Q: A phenylalanine sits at the start of a helix in this site, with a leucine beside it. The target is an HPr family phosphocarrier protein from Candidatus Egerieicola, possibly just one domain of it, and the design is a 71-residue minibinder.

The target sequence is: MHRYQVLFKDTKDVSDFVNIAMEYSMDMDIVLQRQMVDGKSFLGIASLLSRYRSEPLCLACAEKNPEFERRITRFLAA

The starting binder sequence is: SSYQQLAEAIRTLLAGDPKDQQKALEAIKKVVKREDPEKRIKIVREILQQHPEVSDPLIDFIIEFVRSLLN

This is the structural model for those sequences.
């Protein structure tokens, strides 16, 4: 399991991230405050952010994919 | 009609299947970008409010996203 801290600045970031994530077959989960949603679900992530605004999220990926990592770099929290 | 197109797209979005979500969001974008976007956004909010499974904060999040599509 490969984990990343991600931060979405606005609703467009969520849409852009999901569009990228949908291109990959590996399982992805986004976790915050003991809640887990499908990392490929716009509505799931939106539901988390509607309740927990401006918090970094944990992205958990079943595989390590360097291409995916490169494409999501702008969402990674420093 | 715009109402019927938006109601269908929103129903599809709320069904929650990731395979359908991008299609639903694109359909909403196309209708909202037509003639009077502010009128179309009010219709989107009204439709969302008819769904008891959708909380007010989630409605606000979705409306914010729809507004961002107009920039």
């Amino acid at each position: 399991m490969h984990r990343y801290q991600v931060l979405f600045k606005d609703t467009k970031d969520v849409s852009d991230f999901v569009n990228i994530a949908m291109e990959y077959s590996m399982d992805m989960d986004i976790v915050l405050q003991r809640q887990m949603v499908d990392g490929k679900s716009f509505l799931g992530i939106a539901s988390l952010l509607s309740r927990y605004r401006s918090e970094p999220l944990c992205l958990a990926c079943a595989e390590k994919n360097p291409e995916f990592e490169r494409r999501i770099t702008r969402f990674l929290a420093a | 009609s715009s109402y019927q197109q938006l109601a269908e797209a929103i129903r599809t979005l709320l069904a929650g299947d990731p395979k359908d979500q991008q299609k639903a969001l694109e359909a909403i974008k196309k209708v909202v970008k037509r003639e009077d976007p502010e009128k179309r956004i009010k219709i989107v909010r009204e439709i969302l409010q008819q769904h008891p499974e959708v909380s007010d904060p989630l409605i606000d999040f979705i409306i914010e996203f729809v507004r961002s599509l107009l920039n």

How do the two meet?

A: That phenylalanine is the target's Phe42, and the binder surrounds it with Gln21 and Leu25 from helix 2 and Phe65 from helix 4. Binder Leu14, in helix 1, lies against the neighbouring target Leu43, while helix 4 also covers target Thr11, Ala46, Leu49 and Ser50. These structures, and all the outcomes that follow, are computed predictions that no experiment has checked.

Q: Each variant is compared with the parent sequence, meaning the best design so far. What does p.Leu58His do in helix 4?

A: It brings a large predicted loss. Binder Leu58 rests on target Leu43 and Ala46, and with histidine there the binder has no reliable placement. A polar ring probably suits these nonpolar side chains poorly.

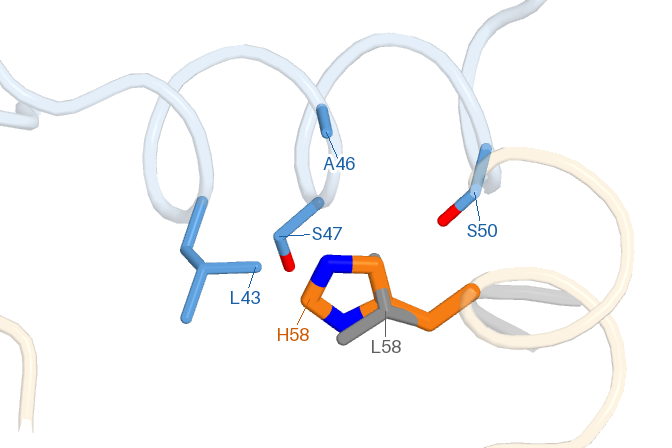
The change p.Leu58His is shown with the old side chain in gray, the new one in orange, and target Leu43, Ala46, Ser47 and Ser50 in blue. Dashes in these pictures mark polar contacts in a single prediction; the text counts only contacts that most of the models share.

Q: What about p.Pro57Ile, one position earlier?

A: That is a predicted loss. Both proline and isoleucine lie against target Ser50, so the contacts don't explain the difference.

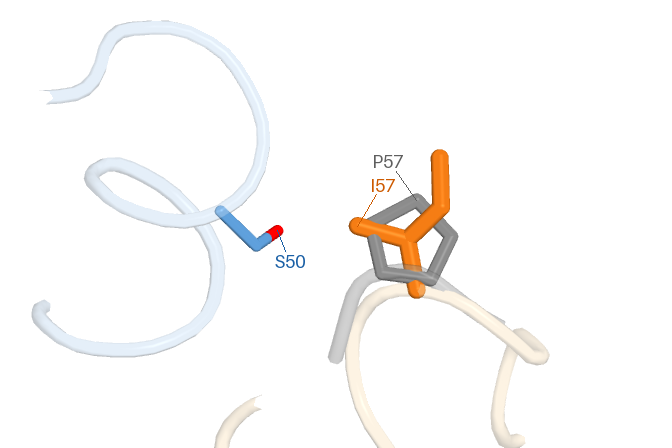
The change p.Pro57Ile appears beside target Ser50.

Q: How does p.Leu14Glu fare in helix 1?

A: The predicted loss is large. Leucine makes a hydrophobic contact with target Leu43, whereas the glutamate variant yields no trustworthy complex. Burying a charge against a leucine is the likely cost.

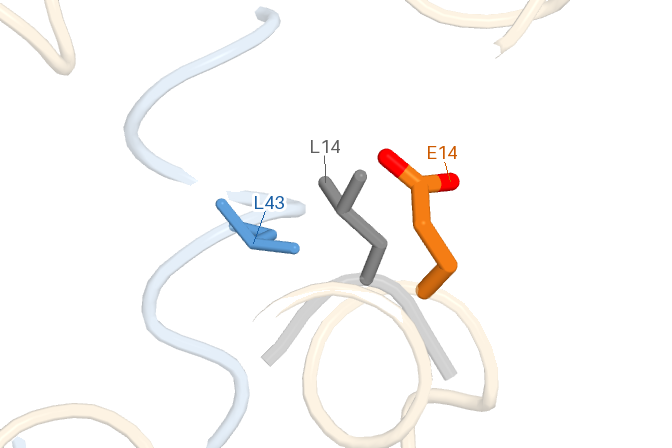
Target Leu43 is drawn with p.Leu14Glu.

Q: And p.Leu58Ile?

A: It comes out as a predicted loss. Isoleucine keeps target Ala46 but trades Leu43 for Ser47. Binder Pro57 also leaves target Ser50, although binder Phe61 picks up target Phe42. Being hydrophobic seems insufficient here, and leucine's shape may matter too.

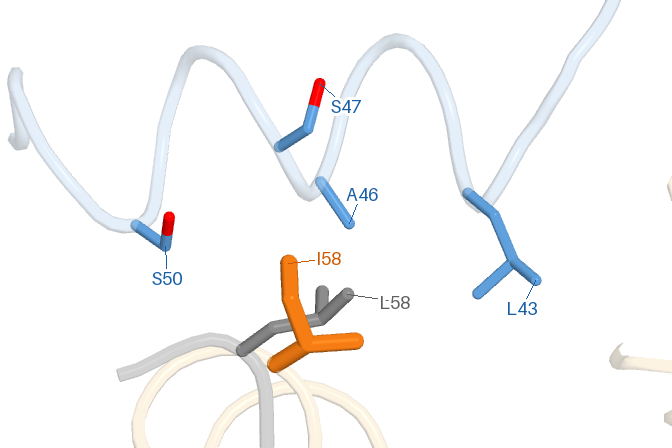
The change p.Leu58Ile is seen with target Leu43, Ala46, Ser47 and Ser50.

Q: What follows from p.Ile62Ala, a turn further along helix 4?

A: A large predicted loss follows. Ile62 only grazes target Leu43, yet with alanine the binding arrangement becomes uncertain. So light a contact hardly accounts for that, and the isoleucine may instead support the binder's own fold.

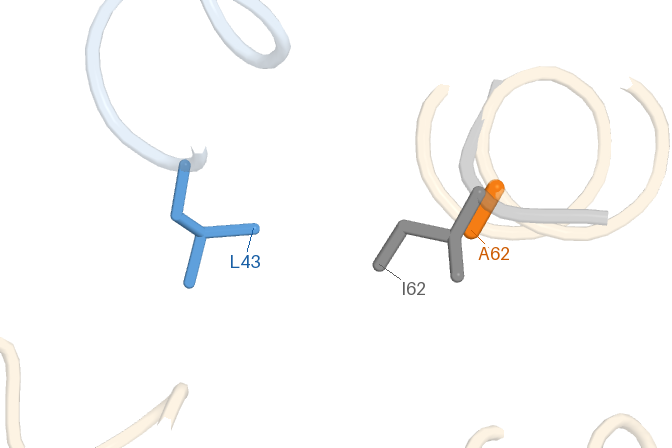
The change p.Ile62Ala is shown near target Leu43.

Q: What happens with p.Phe65Met, in the same helix?

A: There is a large predicted loss. Phenylalanine spans target Thr11, Ser15 and Phe42, while methionine keeps Thr11 and Phe42 but misses Ser15. A flexible chain probably fills this space less well than a flat ring.

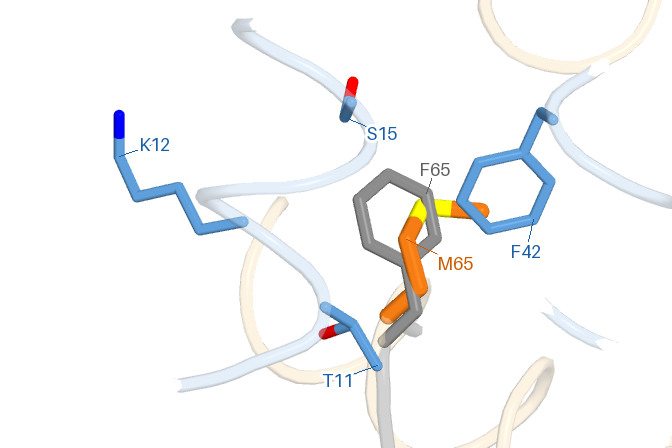
Target Thr11, Lys12, Ser15 and Phe42 are drawn around p.Phe65Met.

Q: And next door, p.Glu64Asn?

A: This variant shows a predicted loss. Glutamate leans on target Thr11, which the shorter, neutral asparagine scarcely reaches. Either length or charge could be responsible.

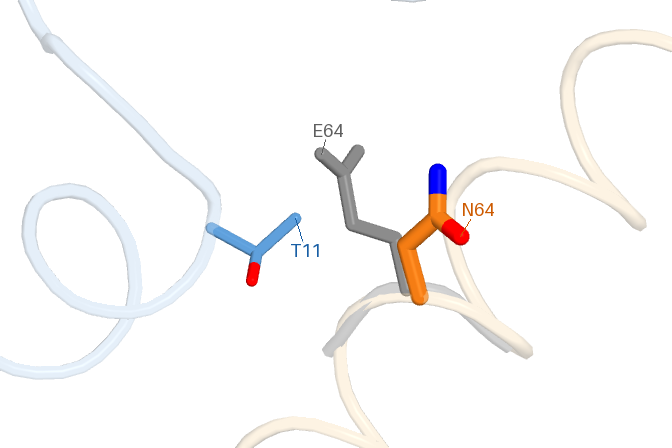
The change p.Glu64Asn appears with target Thr11.

Q: What does p.Leu58Asp give?

A: It gives a large predicted loss. Leucine's fit against target Leu43 and Ala46 gives way to a complex that cannot be modelled with confidence. Together with histidine and isoleucine, this suggests that polarity costs more here than altered shape.

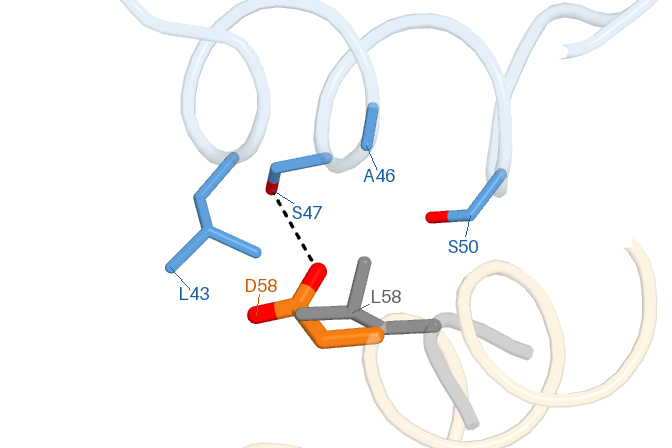
The change p.Leu58Asp is pictured with target Leu43, Ala46, Ser47 and Ser50.

Q: How about p.Phe65Tyr?

A: The prediction is essentially unchanged, so the parent sequence keeps phenylalanine. Tyrosine preserves the contacts with target Thr11, Ser15 and Phe42 and adds a hydrogen bond to Ser15, while binder Lys19 settles against target Met22. The ring appears to be what counts, and the new bond may only repay the cost of removing water from the hydroxyl.

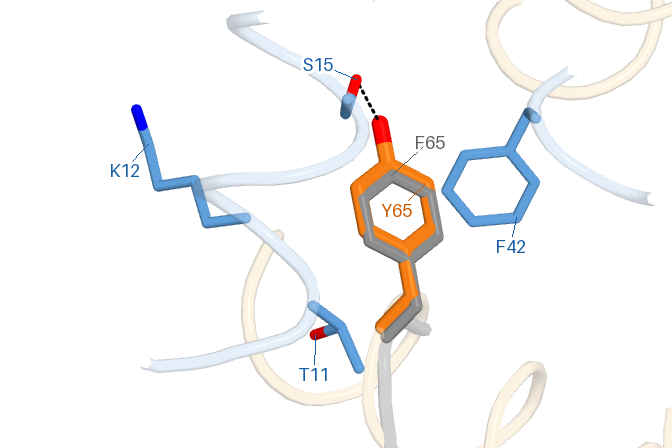
The change p.Phe65Tyr is shown among target Thr11, Lys12, Ser15 and Phe42.

Q: Over in helix 2, what is the effect of p.Gln21Tyr?

A: The effect is a large predicted loss. Glutamine hydrogen-bonds to the backbone of target Lys40 and Phe42 and nestles against Ser41 and Phe42. With tyrosine, no dependable complex emerges. Its bulky ring presumably cannot stand in for an amide that both donates and accepts hydrogen bonds.

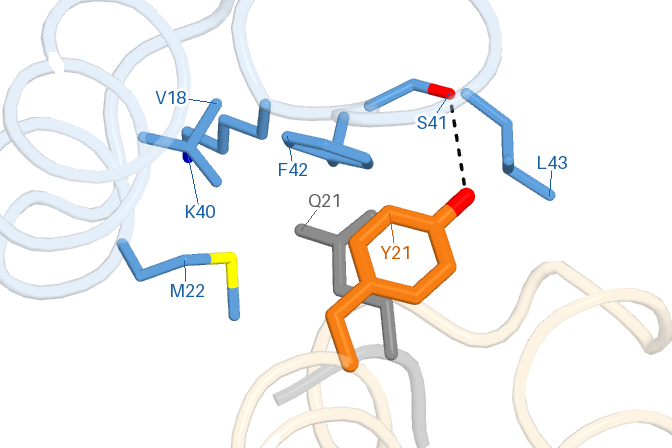
The view of p.Gln21Tyr includes target Lys40, Ser41, Phe42 and Leu43.

Q: And p.Ala27Gly, also in helix 2?

A: That is a predicted gain, and Gly27 enters the parent sequence. Neither residue makes a lasting contact with the target, so the interface offers no explanation. Glycine usually destabilizes helices, which makes this a poor basis for a general rule.

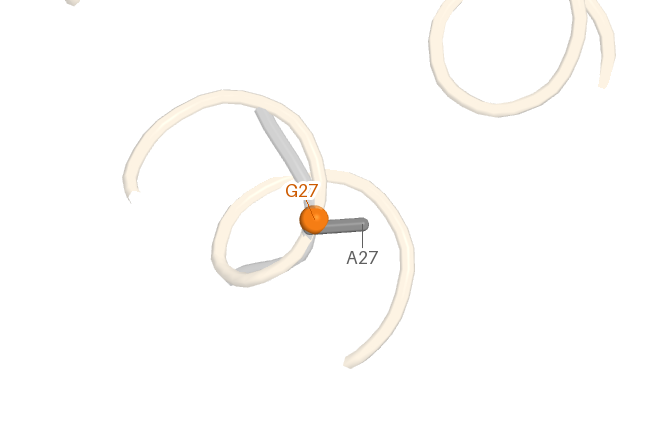
The change p.Ala27Gly is shown with no target residue near enough to draw.

Q: With Gly27 in place, what does p.Pro18Glu do in that helix?

A: It produces a predicted loss. Proline touches target Met22, Lys40 and Ser41. Glutamate gives up Ser41 and comes close to target Asp38, where like charges may repel. Binder Gln21 also rearranges, exchanging its hydrogen bond to target Lys40 for bonds to Ser41 and the Leu43 backbone, and losing its packing against Ser41 and Phe42.

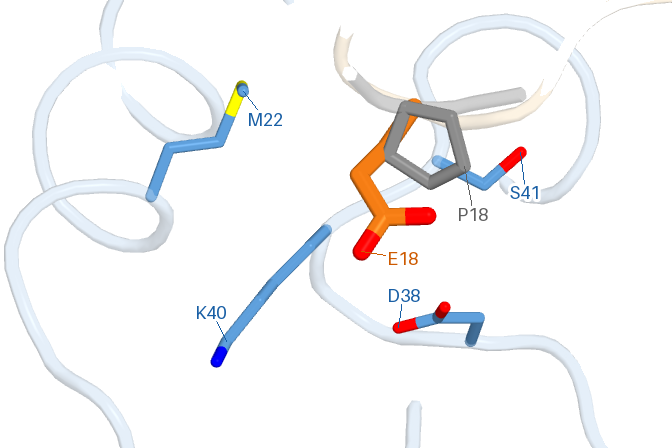
Target Met22, Asp38, Lys40 and Ser41 accompany p.Pro18Glu.

Q: What comes of p.Phe65Ala?

A: A large predicted loss results. Alanine still touches target Thr11 and Phe42, and its backbone hydrogen-bonds to Thr11, but Ser15 is out of reach. Binder Leu14 also parts from target Leu43, and binder Gln21 shifts its contacts toward that leucine. As with methionine, the missing aromatic ring is the likely cause.

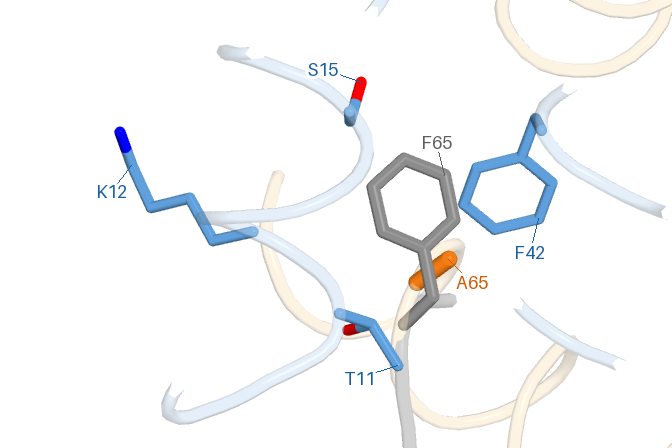
The change p.Phe65Ala is drawn with target Thr11, Lys12, Ser15 and Phe42.

Q: How does p.Lys19Arg compare, in helix 2?

A: It registers a predicted loss. Lysine just brushes target Met22, and arginine has no persistent partner on the target. That small difference leaves the result largely unexplained.

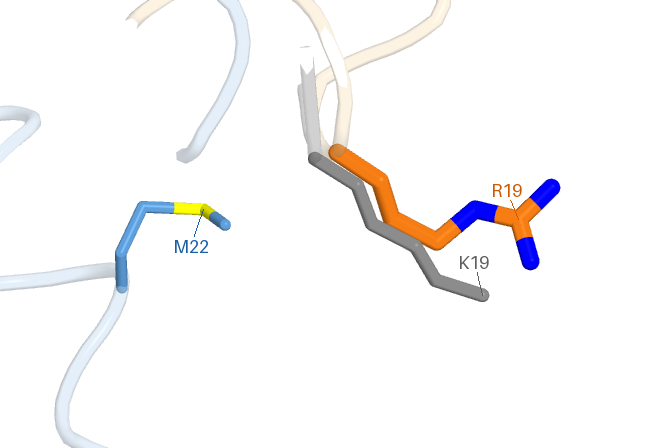
The change p.Lys19Arg appears with target Met22.

Q: And the opposite charge, p.Lys19Glu?

A: The prediction stays about level, and Lys19 remains. Glutamate rests against target Met22, binder Gln22 reaches target Val18, and binder Gln21 rearranges as it does with p.Pro18Glu. A positive charge therefore seems unnecessary at this position.

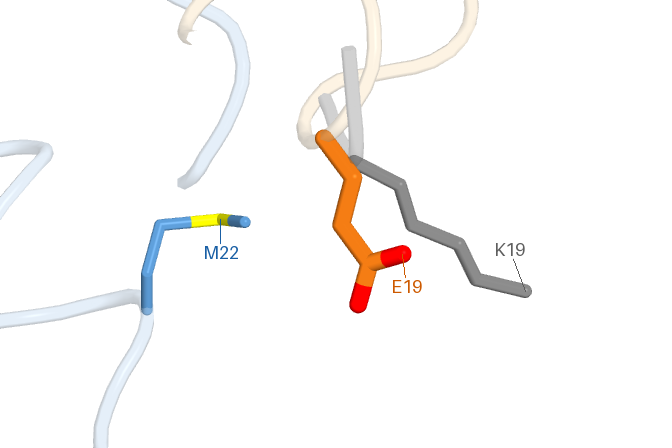
Target Met22 is shown beside p.Lys19Glu.

Q: Further along helix 2, what about p.Leu25Ile?

A: It yields a predicted gain and is carried forward. Isoleucine touches target Phe42 more lightly than leucine does. Binder Leu58 gains contact with target Ser50, while binder Gln21 eases off target Ser41 and binder Gln22 loses its hydrogen bond to target Asn19. The helices may settle differently, but these contacts give no clear reason for the gain.

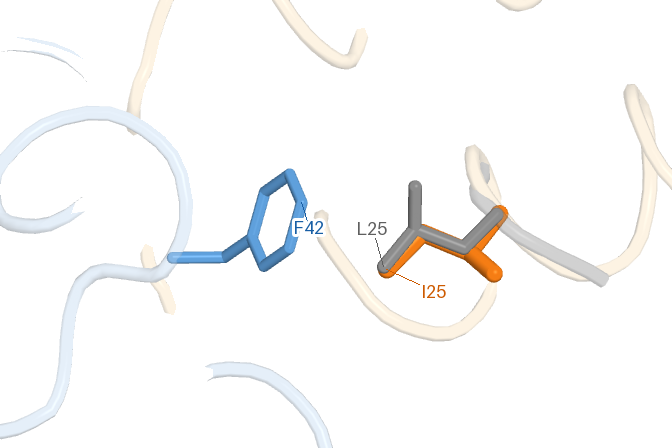
The change p.Leu25Ile is pictured with target Phe42.

Q: On that parent sequence, what does p.Phe61Trp do in helix 4?

A: The predicted gain is large, and Trp61 is kept. Phenylalanine contacts target Thr11, Ala46, Leu49, Ser50 and Arg53. Tryptophan lets go of Arg53, holds the rest, and reaches Val14 and Phe42. Its larger ring system probably fills the hydrophobic space between the target's helices more completely.

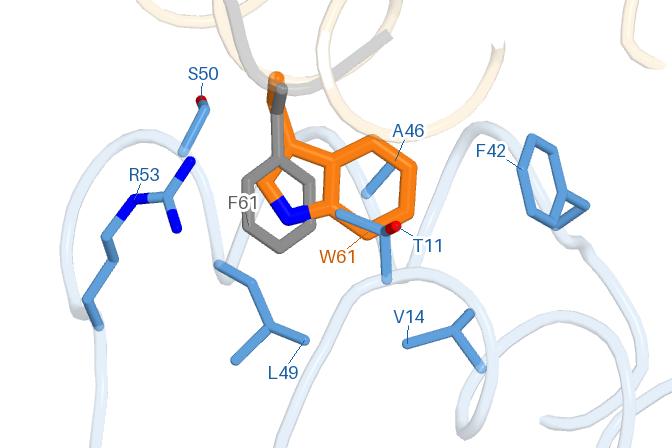
The change p.Phe61Trp is shown with target Thr11, Val14, Phe42, Ala46, Leu49, Ser50 and Arg53.

Q: What about p.Leu70Ala, near the binder's C-terminus?

A: It makes no appreciable predicted difference, so Leu70 stays. Neither side chain engages the target consistently, which fits a position outside the interface.

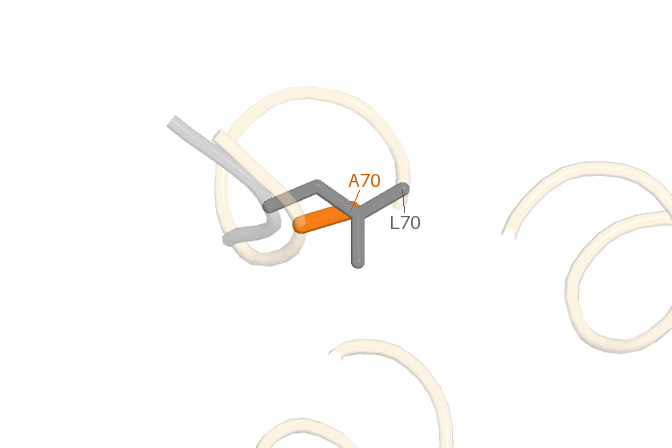
The change p.Leu70Ala appears with no target residue close enough to include.

Q: And p.Gln22Leu, back in helix 2?

A: That change is a predicted loss. In the current parent sequence, glutamine touches target Asn19 and again hydrogen-bonds to it. Leucine touches target Asn19 and Met22, and binder Gln21 regains target Ser41, but the hydrogen bond is gone. The polar pairing seems worth more than the added packing.

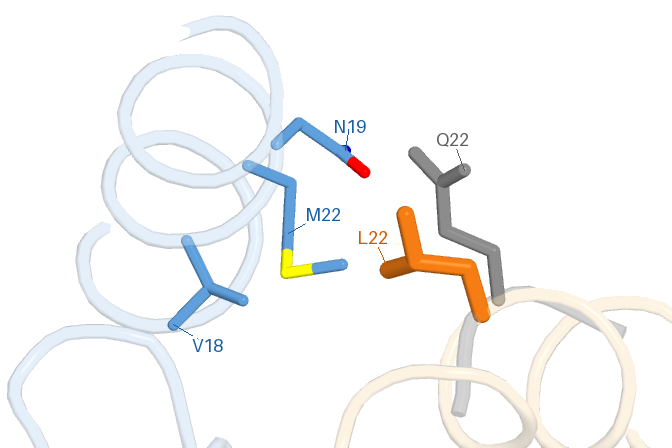
Target Val18, Asn19 and Met22 are drawn with p.Gln22Leu.

Q: Which design is best overall?

A: It is p.Leu25Ile + p.Ala27Gly + p.Phe61Trp, a large predicted gain over the start, with a confidently modelled interface.

Its sequence is: SSYQQLAEAIRTLLAGDPKDQQKAIEGIKKVVKREDPEKRIKIVREILQQHPEVSDPLIDWIIEFVRSLLN

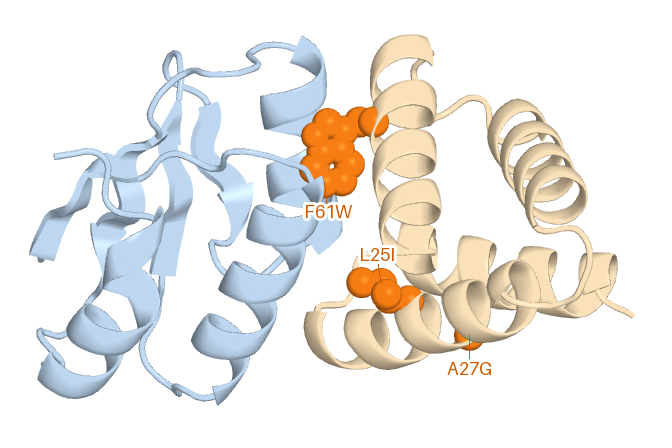
The whole final complex is shown with the target in pale blue, the binder in pale orange, and the side chains that differ from the start as orange spheres.

Q: What does this target want from a binder?

A: The predictions favor well-fitted hydrophobic cover for the patch around target Phe42, Leu43 and Ala46. On the binder, that means tryptophan at 61, phenylalanine or tyrosine at 65, leucines at 14 and 58, and isoleucines at 25 and 62. Around this core they favor binder Gln21 for bonding to the target's backbone, Gln22 for target Asn19, and Glu64, which forms a salt bridge with target Arg53 in the final model. Binder Pro18, Pro57 and Gly27 are also preferred to the alternatives tried, though contacts explain neither of the latter two.

The predictions argue against polar or charged side chains facing target Leu43, and against a negative charge near target Asp38. They also disfavor removing the ring at binder position 65, shrinking position 62, or replacing either hydrogen-bonding glutamine with a more hydrophobic residue.